The site considered here, on an HTH luxR-type domain-containing protein from an unclassified Frigoribacterium, posed a problem of mixed chemistry. Aliphatic side chains lay among aspartates, arginines and exposed backbone groups, so a binder had to cover nonpolar surface without stranding the polar atoms beside it. All structures and outcomes below were computed predictions, and none was measured at the bench.

The target sequence was: MLVIDADDHPDVVDAARRLREGHDAVVVLGRRLPAVLVRHIVRSGIDAVVSKRASIDELLAVVRRVASGEDHVDPRLAATVLRAEACPLTPRERDVLRLVDRSLSTRQCAAELHLAEGTVRNLISSAVRKVGAPDRGRAASDARDLGWI

The starting design, an 82-residue minibinder, was: NSSKMSKKRLYKILAKQISKAEASIIEIFKEQREEEEDDDDDNEEKAERFREFMEEMEEANMKSMGRFMKMMMEEEKEDEKQ

Computed backbone of the complex, before any changes:
Amino acid sequence: MLVIDADDHPDVVDAARRLREGHDAVVVLGRRLPAVLVRHIVRSGIDAVVSKRASIDELLAVVRRVASGEDHVDPRLAATVLRAEACPLTPRERDVLRLVDRSLSTRQCAAELHLAEGTVRNLISSAVRKVGAPDRGRAASDARDLGWI
Amino acid sequence: NSSKMSKKRLYKILAKQISKAEASIIEIFKEQREEEEDDDDDNEEKAERFREFMEEMEEANMKSMGRFMKMMMEEEKEDEKQ
């Protein structure tokens, strides 16, 4: 069994998944896990995801349950995954992110959607904020991974 | 990405993030004890149970990492023979 921190190094999830091929149980611990990463961890069949905001008693109980062959998803992180399944993007914001995902420029997006470039820029800015991404490219890829586009 | 990450790099990443997880759990324990001003006897019992848990977890982590290291070394020997 491994207990690993994934807050500042999301690549550790991929590393831990390779260890699961050796049949070792994996517990992922995090405080600021992005919703896209939590959804990925849950869908990858990692044995548990535990919030650092959980009580110490709950954290210890989860680790012991996984060690005995059970799985667990922290209810706080499960609620985060459920909120990620509720898409916060408007239809226009989804349309723009689909075009950004295809590498279209703001001008090309505007032409495609029959909108002013300023309107497209505002839609991109709003979509990036709602997805919680650092830039438009990351916002598009995250939205795709979440099934929002 | 399909990552061609070497097993040595995987080992280093895992070792680092295991140590970080252990430190994080200790920090969570300390923070939650500071918020609870309960009975001294209860605090001592909790500290002993926490210490036992940390020993169990560290041992399990070391066992899993030791098995990974062994597998990694065995694969290197097979590659050299081929």
């Amino acid at each position: 069994m491994l207990v690993i921190d994934a807050d500042d190094h999301p690549d550790v999830v991929d590393a831990a998944r390779r260890l699961r091929e050796g049949h070792d149980a994996v517990v992922v611990l995090g405080r600021r896990l992005p919703a896209v990463l939590v959804r990925h961890i849950v869908r990858s069949g990692i044995d548990a995801v535990v919030s650092k905001r959980a009580s110490i008693d709950e954290l210890l109980a989860v680790v012991r349950r996984v060690a005995s062959g059970e799985d667990h998803v922290d209810p706080r992180l499960a609620a985060t995954v459920l909120r990620a399944e509720a898409c916060p993007l408007t239809p226009r914001e989804r349309d723009v992110l689909r075009l950004v995902d295809r590498s279209l420029s703001t001008r090309q997006c505007a032409a495609e959607l029959h909108l002013a470039e300023g309107t497209v820029r505002n839609l991109i800015s709003s979509a990036v904020r709602k997805v919680g991404a650092p830039d438009r490219g990351r916002a598009a890829s995250d939205a795709r991974d979440l099934g929002w586009i | 990405n399909s990552s061609k990450m070497s097993k040595k790099r995987l080992y280093k990443i895992l070792a680092k993030q295991i140590s970080k997880a252990e430190a994080s759990i200790i920090e969570i324990f300390k923070e939650q004890r500071e918020e609870e001003e309960d009975d001294d006897d209860d605090n001592e019992e909790k500290a002993e149970r926490f210490r036992e848990f940390m020993e169990e977890m560290e041992e399990a982590n070391m066992k899993s990492m030791g098995r990974f290291m062994k597998m990694m070394m065995e694969e290197e020997k097979e590659d050299e023979k081929q």

The binder engaged the target through two helices. The first ran from target A15 and L19, past the strand carrying D5, to I56, while the second returned from target L60 and R64 to M1 and L2. In each round a script mutated the best design so far, termed the template, and the variant was compared with it.

In the first round, the K20H, A21Y variant looked like a far worse binder than the template in prediction. No reliable pose emerged. Binder K20 had formed a salt bridge with target D8, which a mostly neutral histidine would struggle to keep. A21 had sat against target V3, I4 and D5, where a tyrosine ring may not have fitted.

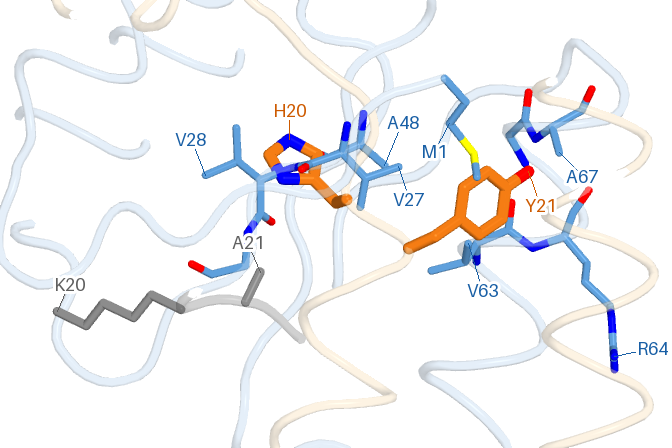
A21Y and K20H overlaid on the template's pose near target residues including V27, L29 and V63, with old side chains gray, new ones orange and the target blue. The close-ups each come from a single predicted structure, whose polar contacts are dashed; the text follows the consensus of the predictions, so the two can differ.

For the variant carrying E37K, R49S, E52Q and F53L, binding was expected to be stronger than the template's. Binder F53 had touched target L60, V63 and R64; leucine gave up R64 but added I56 and L59, apparently settling better into this aliphatic patch. Binder S49 hydrogen-bonded to target D57, where arginine had only grazed R64. The previously unengaged position 52, now glutamine, met target L60 and hydrogen-bonded to R64, while binder K37 stayed clear of the interface. No mutation could be credited alone, and all four entered the template.

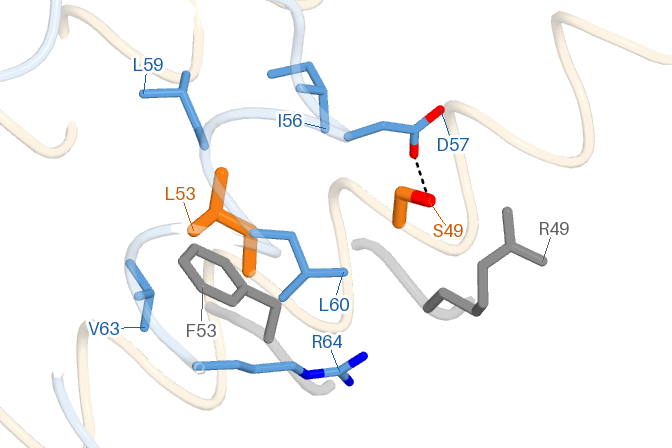
F53L and R49S beside target I56, D57, L59, L60, V63 and R64.

Introduced into this new template, L10K, I25T, L53I and F68L produced a large predicted loss in binding. The complex could not be modelled with confidence. Each mutation disturbed a nonpolar contact: lysine brought charge toward target A15 and L19, threonine offered less carbon to L29, isoleucine branched closer to the backbone beside L59 and L60, and leucine replaced the ring covering L2 and L19.

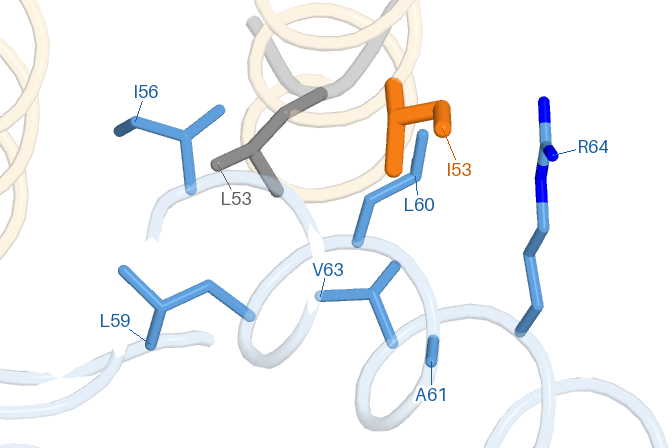
L53I overlaid on the template's pose near target I56, L59, L60 and V63.

The combination of S3D, S24K, Q52M and S64N also brought a steep fall in predicted affinity. Its placement was uncertain. Binder S24 had hydrogen-bonded to target D5 and K52, and S64 to target D24 and the M1 backbone. Longer side chains may have overshot these partners, with lysine also facing the like charge of K52. Methionine could not replace binder Q52's hydrogen bond to target R64.

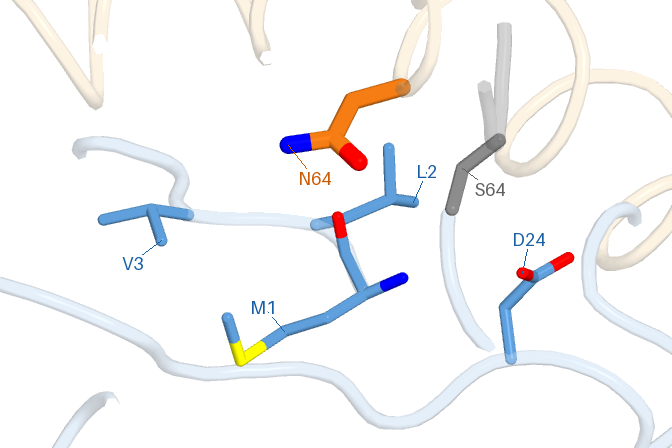
S64N overlaid on the template's pose near target M1, L2, V3 and D24.

The S6E, E45K variant was modelled as a better binder than the template. Binder S6 had scarcely reached target R18, whereas the longer, negative glutamate lay along it and formed a salt bridge. Binder Q17 also regained a hydrogen bond to the target D5 backbone, lost in the second round. Position 45 made no lasting contact in either form, so the salt bridge was the likelier, though unproven, cause. Both mutations were carried forward.

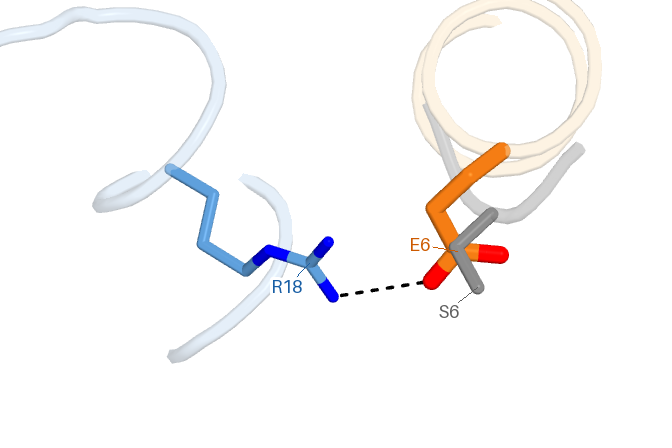
S6E beside target R18.

With A21G and M71R, binding was expected to be much weaker than the template's. The model found no dependable arrangement. Glycine removed the methyl group resting on target I4 and D5 and may have loosened the first helix. Binder M71 had only brushed target L19 and E21, although its replacement could not be ruled out as a cause.

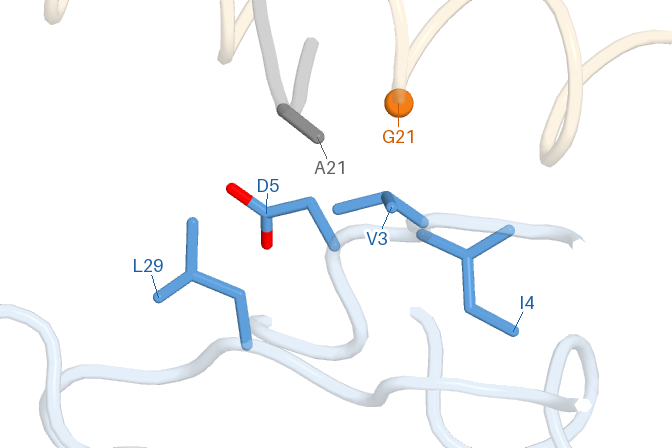
A21G overlaid on the template's pose near target V3, I4, D5 and L29.

Together, I13R and S64R caused a severe loss of predicted binding. The binder's position was again unresolved. One arginine replaced a nonpolar contact with target V12. The other might have paired with target D24, but was probably too large for serine's place beside M1 and L2, as asparagine may also have been.

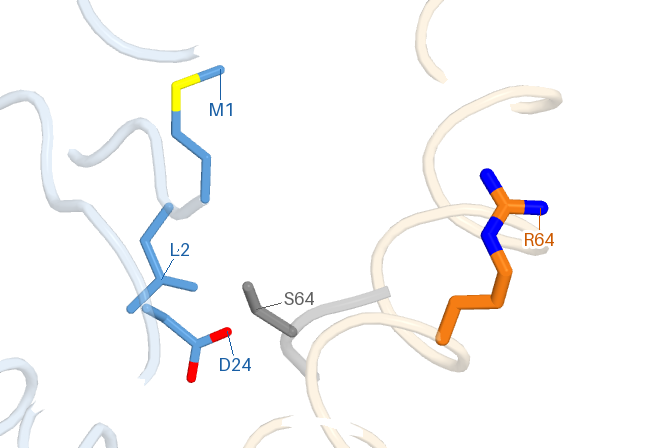
S64R overlaid on the template's pose near target M1, L2 and D24.

M5D with F29Y left predicted affinity about level with the template's. Binder position 5 remained off the interface, and tyrosine leaned on target I56 as phenylalanine had, suggesting room for the added hydroxyl but no benefit from it. Neither mutation was retained.

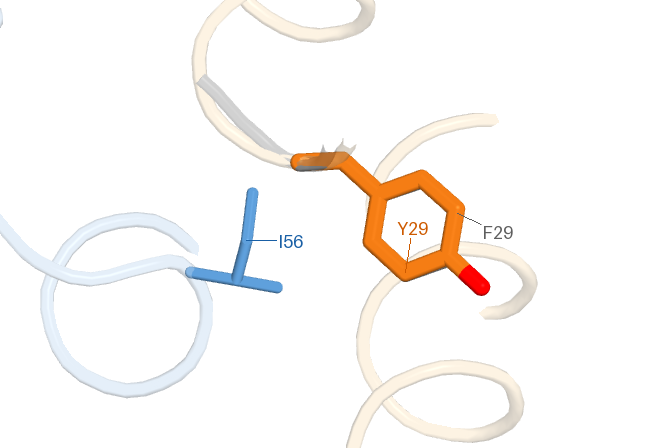
F29Y beside target I56.

The A21H, Q32M variant appeared in the model to be a far poorer binder than the template. No trustworthy pose was obtained. Histidine put a ring in alanine's apparently tight space against target I4 and D5. Methionine lacked the amide with which binder Q32 had hydrogen-bonded to the backbone of target A54 and I56, so either mutation could have been responsible.

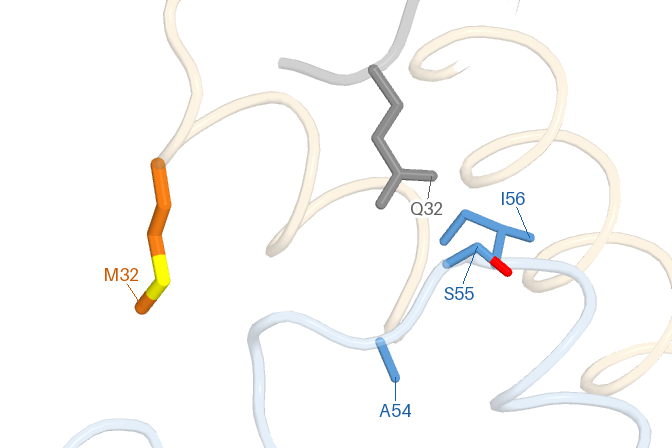
Q32M overlaid on the template's pose near target A54, S55 and I56.

For N61Q with M65L, weaker binding than the template's was expected. Binder Q61 preserved the hydrogen bond to the target V3 backbone, but the main-chain bond to target M1 passed from binder position 61 to A60. L65 no longer reached target L2, and binder F68 left target D24. The longer amide and shorter hydrophobic side chain seemed to have shifted the second helix's fit.

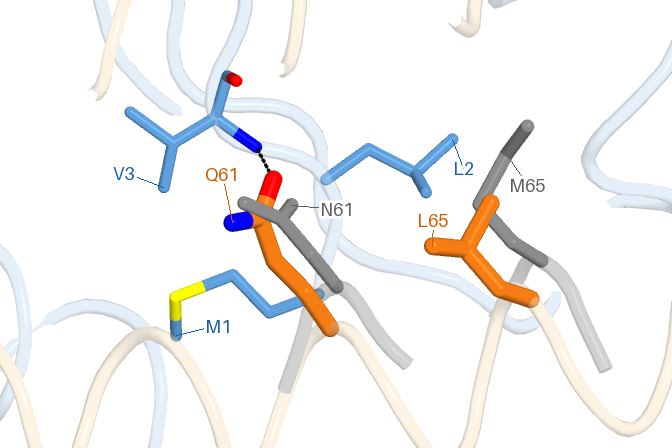
N61Q and M65L beside target M1, L2 and V3.

Placed in the template, Q17I and M71R lowered predicted binding sharply. Binder Q17 had formed both side-chain and main-chain hydrogen bonds to the target D5 backbone. Isoleucine touched target I4 and V12 but kept neither bond, and binder K7, I13 and L14 also lost contacts. R71 merely skimmed the region around target L19. Nonpolar contact thus seemed a poor substitute for the glutamine's hydrogen bonding.

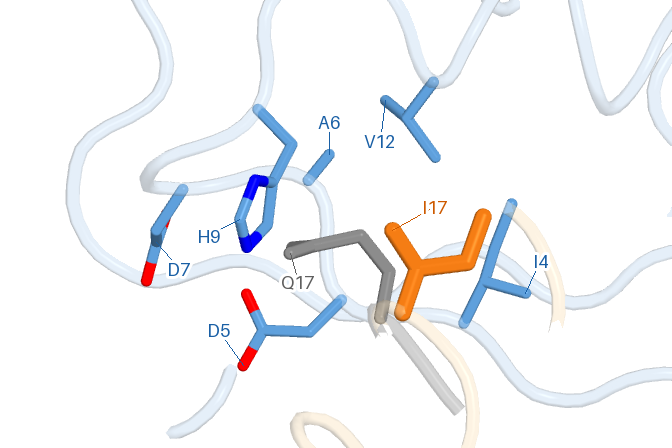
Q17I near target I4, D5, H9 and V12.

Pairing A60L with M71R gave a decline in predicted affinity. Binder L60 touched target M1 as alanine had, and R71 now hydrogen-bonded to the target L19 backbone. However, binder F68 lost target L2 and D24, so the bulkier residues may have displaced the ring at a cost that the new bond did not repay.

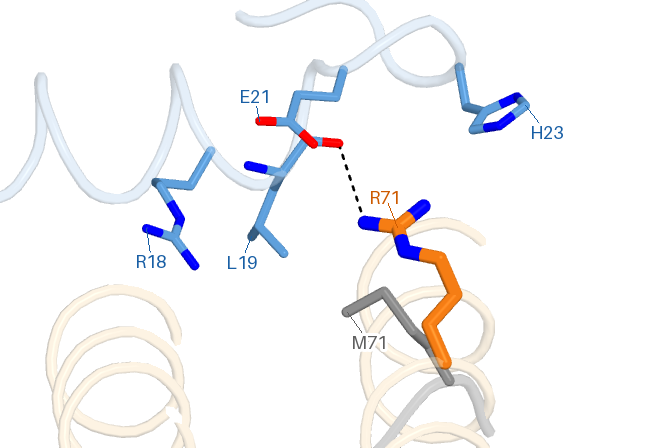
M71R near target R18, L19, E21 and H23.

The variant with Q17F, K20D, F29S and M57I looked, by computation, like a much worse binder than the template. It had no well-defined pose. Phenylalanine removed the amide that bonded to the target D5 backbone, and aspartate put negative charge near target D5 and D7. Serine withdrew the ring from target I56, while isoleucine reshaped the contact with target V3.

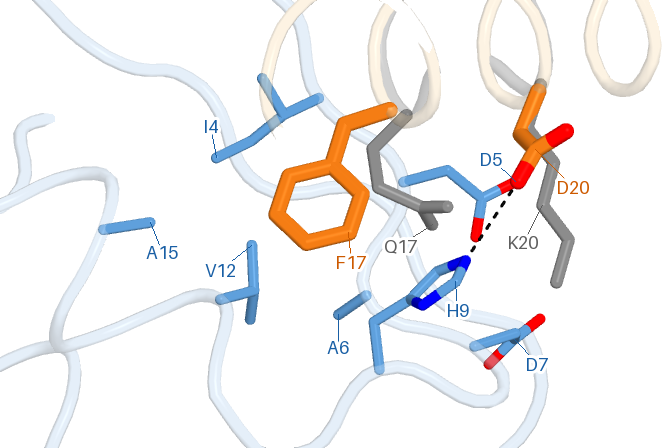
Q17F and K20D near target I4, D5, D7, H9 and V12.

For I18P with F50M, expected binding fell far below the template's. Docking was uncertain. Binder I18 had only lightly touched the target strand from L2 to I4, but proline lacks a backbone NH and probably distorted the helix beside Q17. Methionine also removed an aromatic contact with target I56.

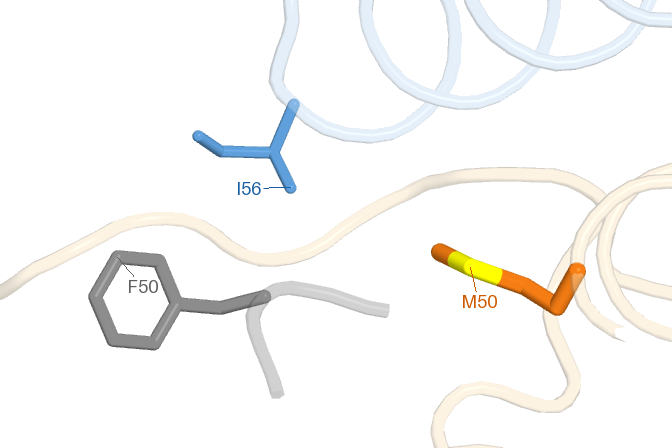
F50M overlaid on the template's pose near target I56.

Introducing I25D, E56F, N61A and F68V produced a heavy predicted loss in binding. No convincing complex was found. Aspartate placed charge against target L29, phenylalanine forfeited the salt bridge to target R64, and alanine had no side-chain donor for the target V3 backbone. Valine was probably too small to span target L2, L19, R20 and D24 as binder F68 had.

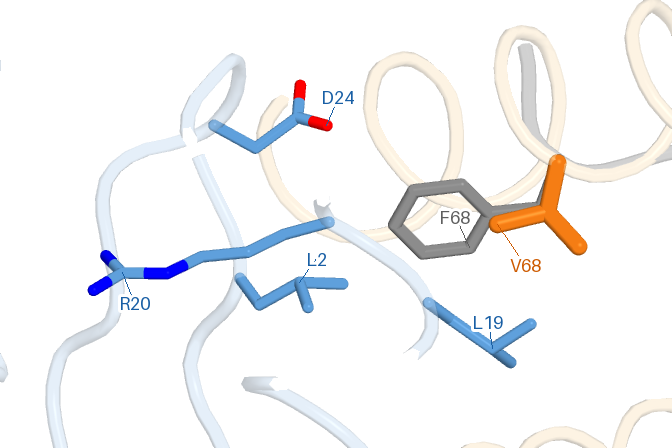
F68V overlaid on the template's pose near target L2, L19, R20 and D24.

L53N with F68W likewise gave a large drop in predicted affinity. The pose could not be established. Asparagine put a polar amide among target I56, L59, L60 and V63, where it would lose water without finding a side-chain partner. Tryptophan may have crowded target L2 and L19, although the asparagine alone could have explained the result.

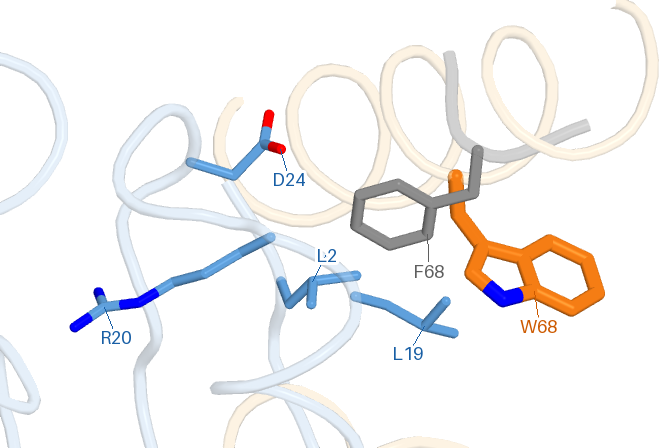
F68W overlaid on the template's pose near target L2, L19, R20 and D24.

The R9L, L53M variant was predicted to be a far worse binder than the template. Binder position 9 had no stable contact before or after. M53 kept target L60 and V63 but missed I56 and L59, as phenylalanine had. Nearby, binder S49 lost its bond to target D57 and Q52 left target L60. Leucine's shape, beyond its hydrophobicity, therefore appeared to matter.

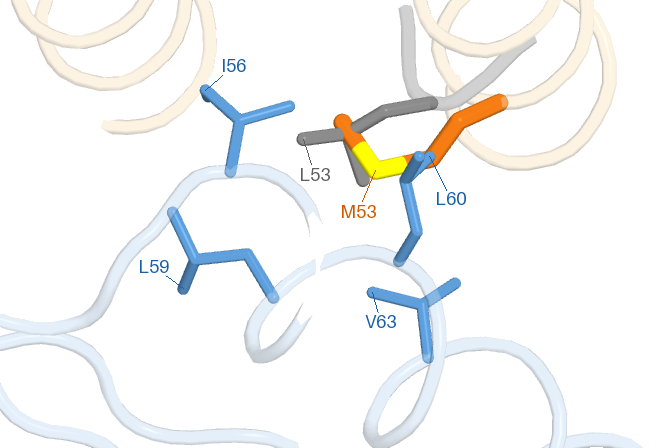
L53M beside target I56, L59, L60 and V63.

With E6L and Q17E, binding was expected to be greatly weakened relative to the template. Leucine abandoned the salt bridge to target R18. Glutamate matched glutamine in size but could not donate a hydrogen bond through its side chain; the bonds to target D5 vanished, and the two carboxylates lay close enough to repel. Binder F68 also lost target L2, R20 and D24.

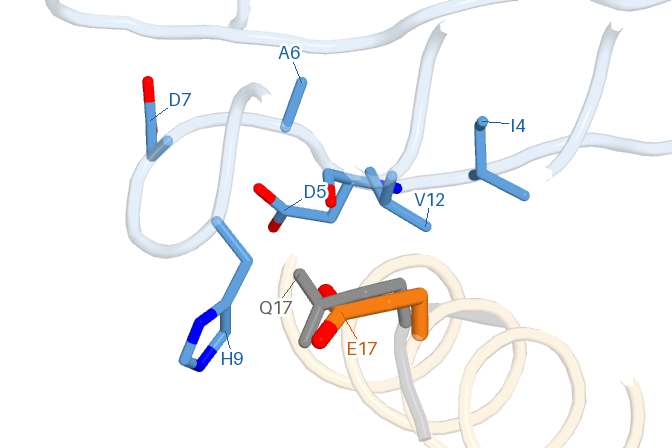
Q17E near target I4, D5, H9 and V12.

Added to the template, L10M, L14Y, K16R and M71S produced a large loss in modelled binding. The binder's two leucines had both covered target A15 and L19, but M10 kept only target R18 and Y14 only L19. Neither R16 nor S71 held a contact, and binder Q17 lost its side-chain bond to the target D5 backbone. The replacements probably fitted this nonpolar face poorly and unsettled the first helix.

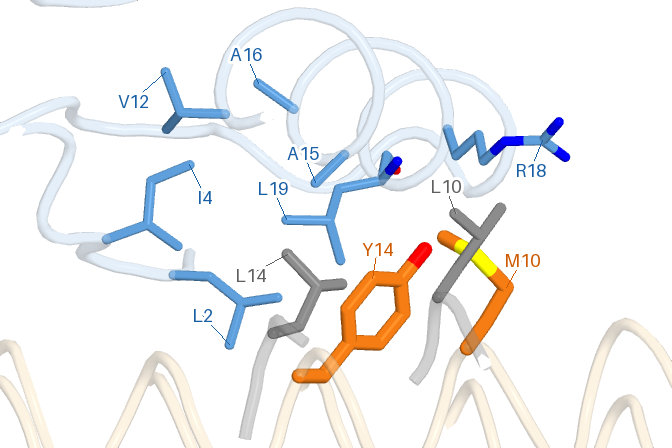
L14Y and L10M near target A15, A16, R18 and L19.

The best design overall was the template established in the fifth round, carrying S6E, E37K, E45K, R49S, E52Q and F53L. It had a confidently modelled interface and was predicted to bind far better than the starting design.

Its sequence was: NSSKMEKKRLYKILAKQISKAEASIIEIFKEQREEEKDDDDDNEKKAESFRQLMEEMEEANMKSMGRFMKMMMEEEKEDEKQ

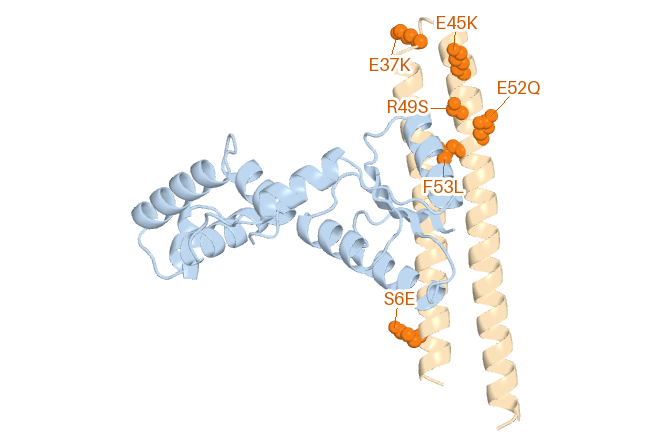
The final complex, with the target pale blue, the binder pale orange and side chains that differ from the start as orange spheres.

Since mutations always came in groups, preferences at single positions remained inferences. The predictions favored closely fitted nonpolar side chains: leucine at binder position 53 among target I56, L59, L60 and V63, leucines at 10 and 14 over target A15 and L19, isoleucine at 25 against target L29, and phenylalanine at 68 across target L2 and L19. Target I56 accepted either phenylalanine or tyrosine at binder position 29. Small residues were favored at close approaches, notably binder A21, S24 and S64.

The favored polar contacts joined binder Q17, Q32 and N61 to the target backbone, S49 to target D57, E6 to target R18, and Q52 and E56 to target R64. The predictions argued against bulk or glycine at binder position 21, proline within the first helix, polar groups on the aliphatic patches, negative charge near target D5, and trading a backbone-binding amide for a nonpolar side chain.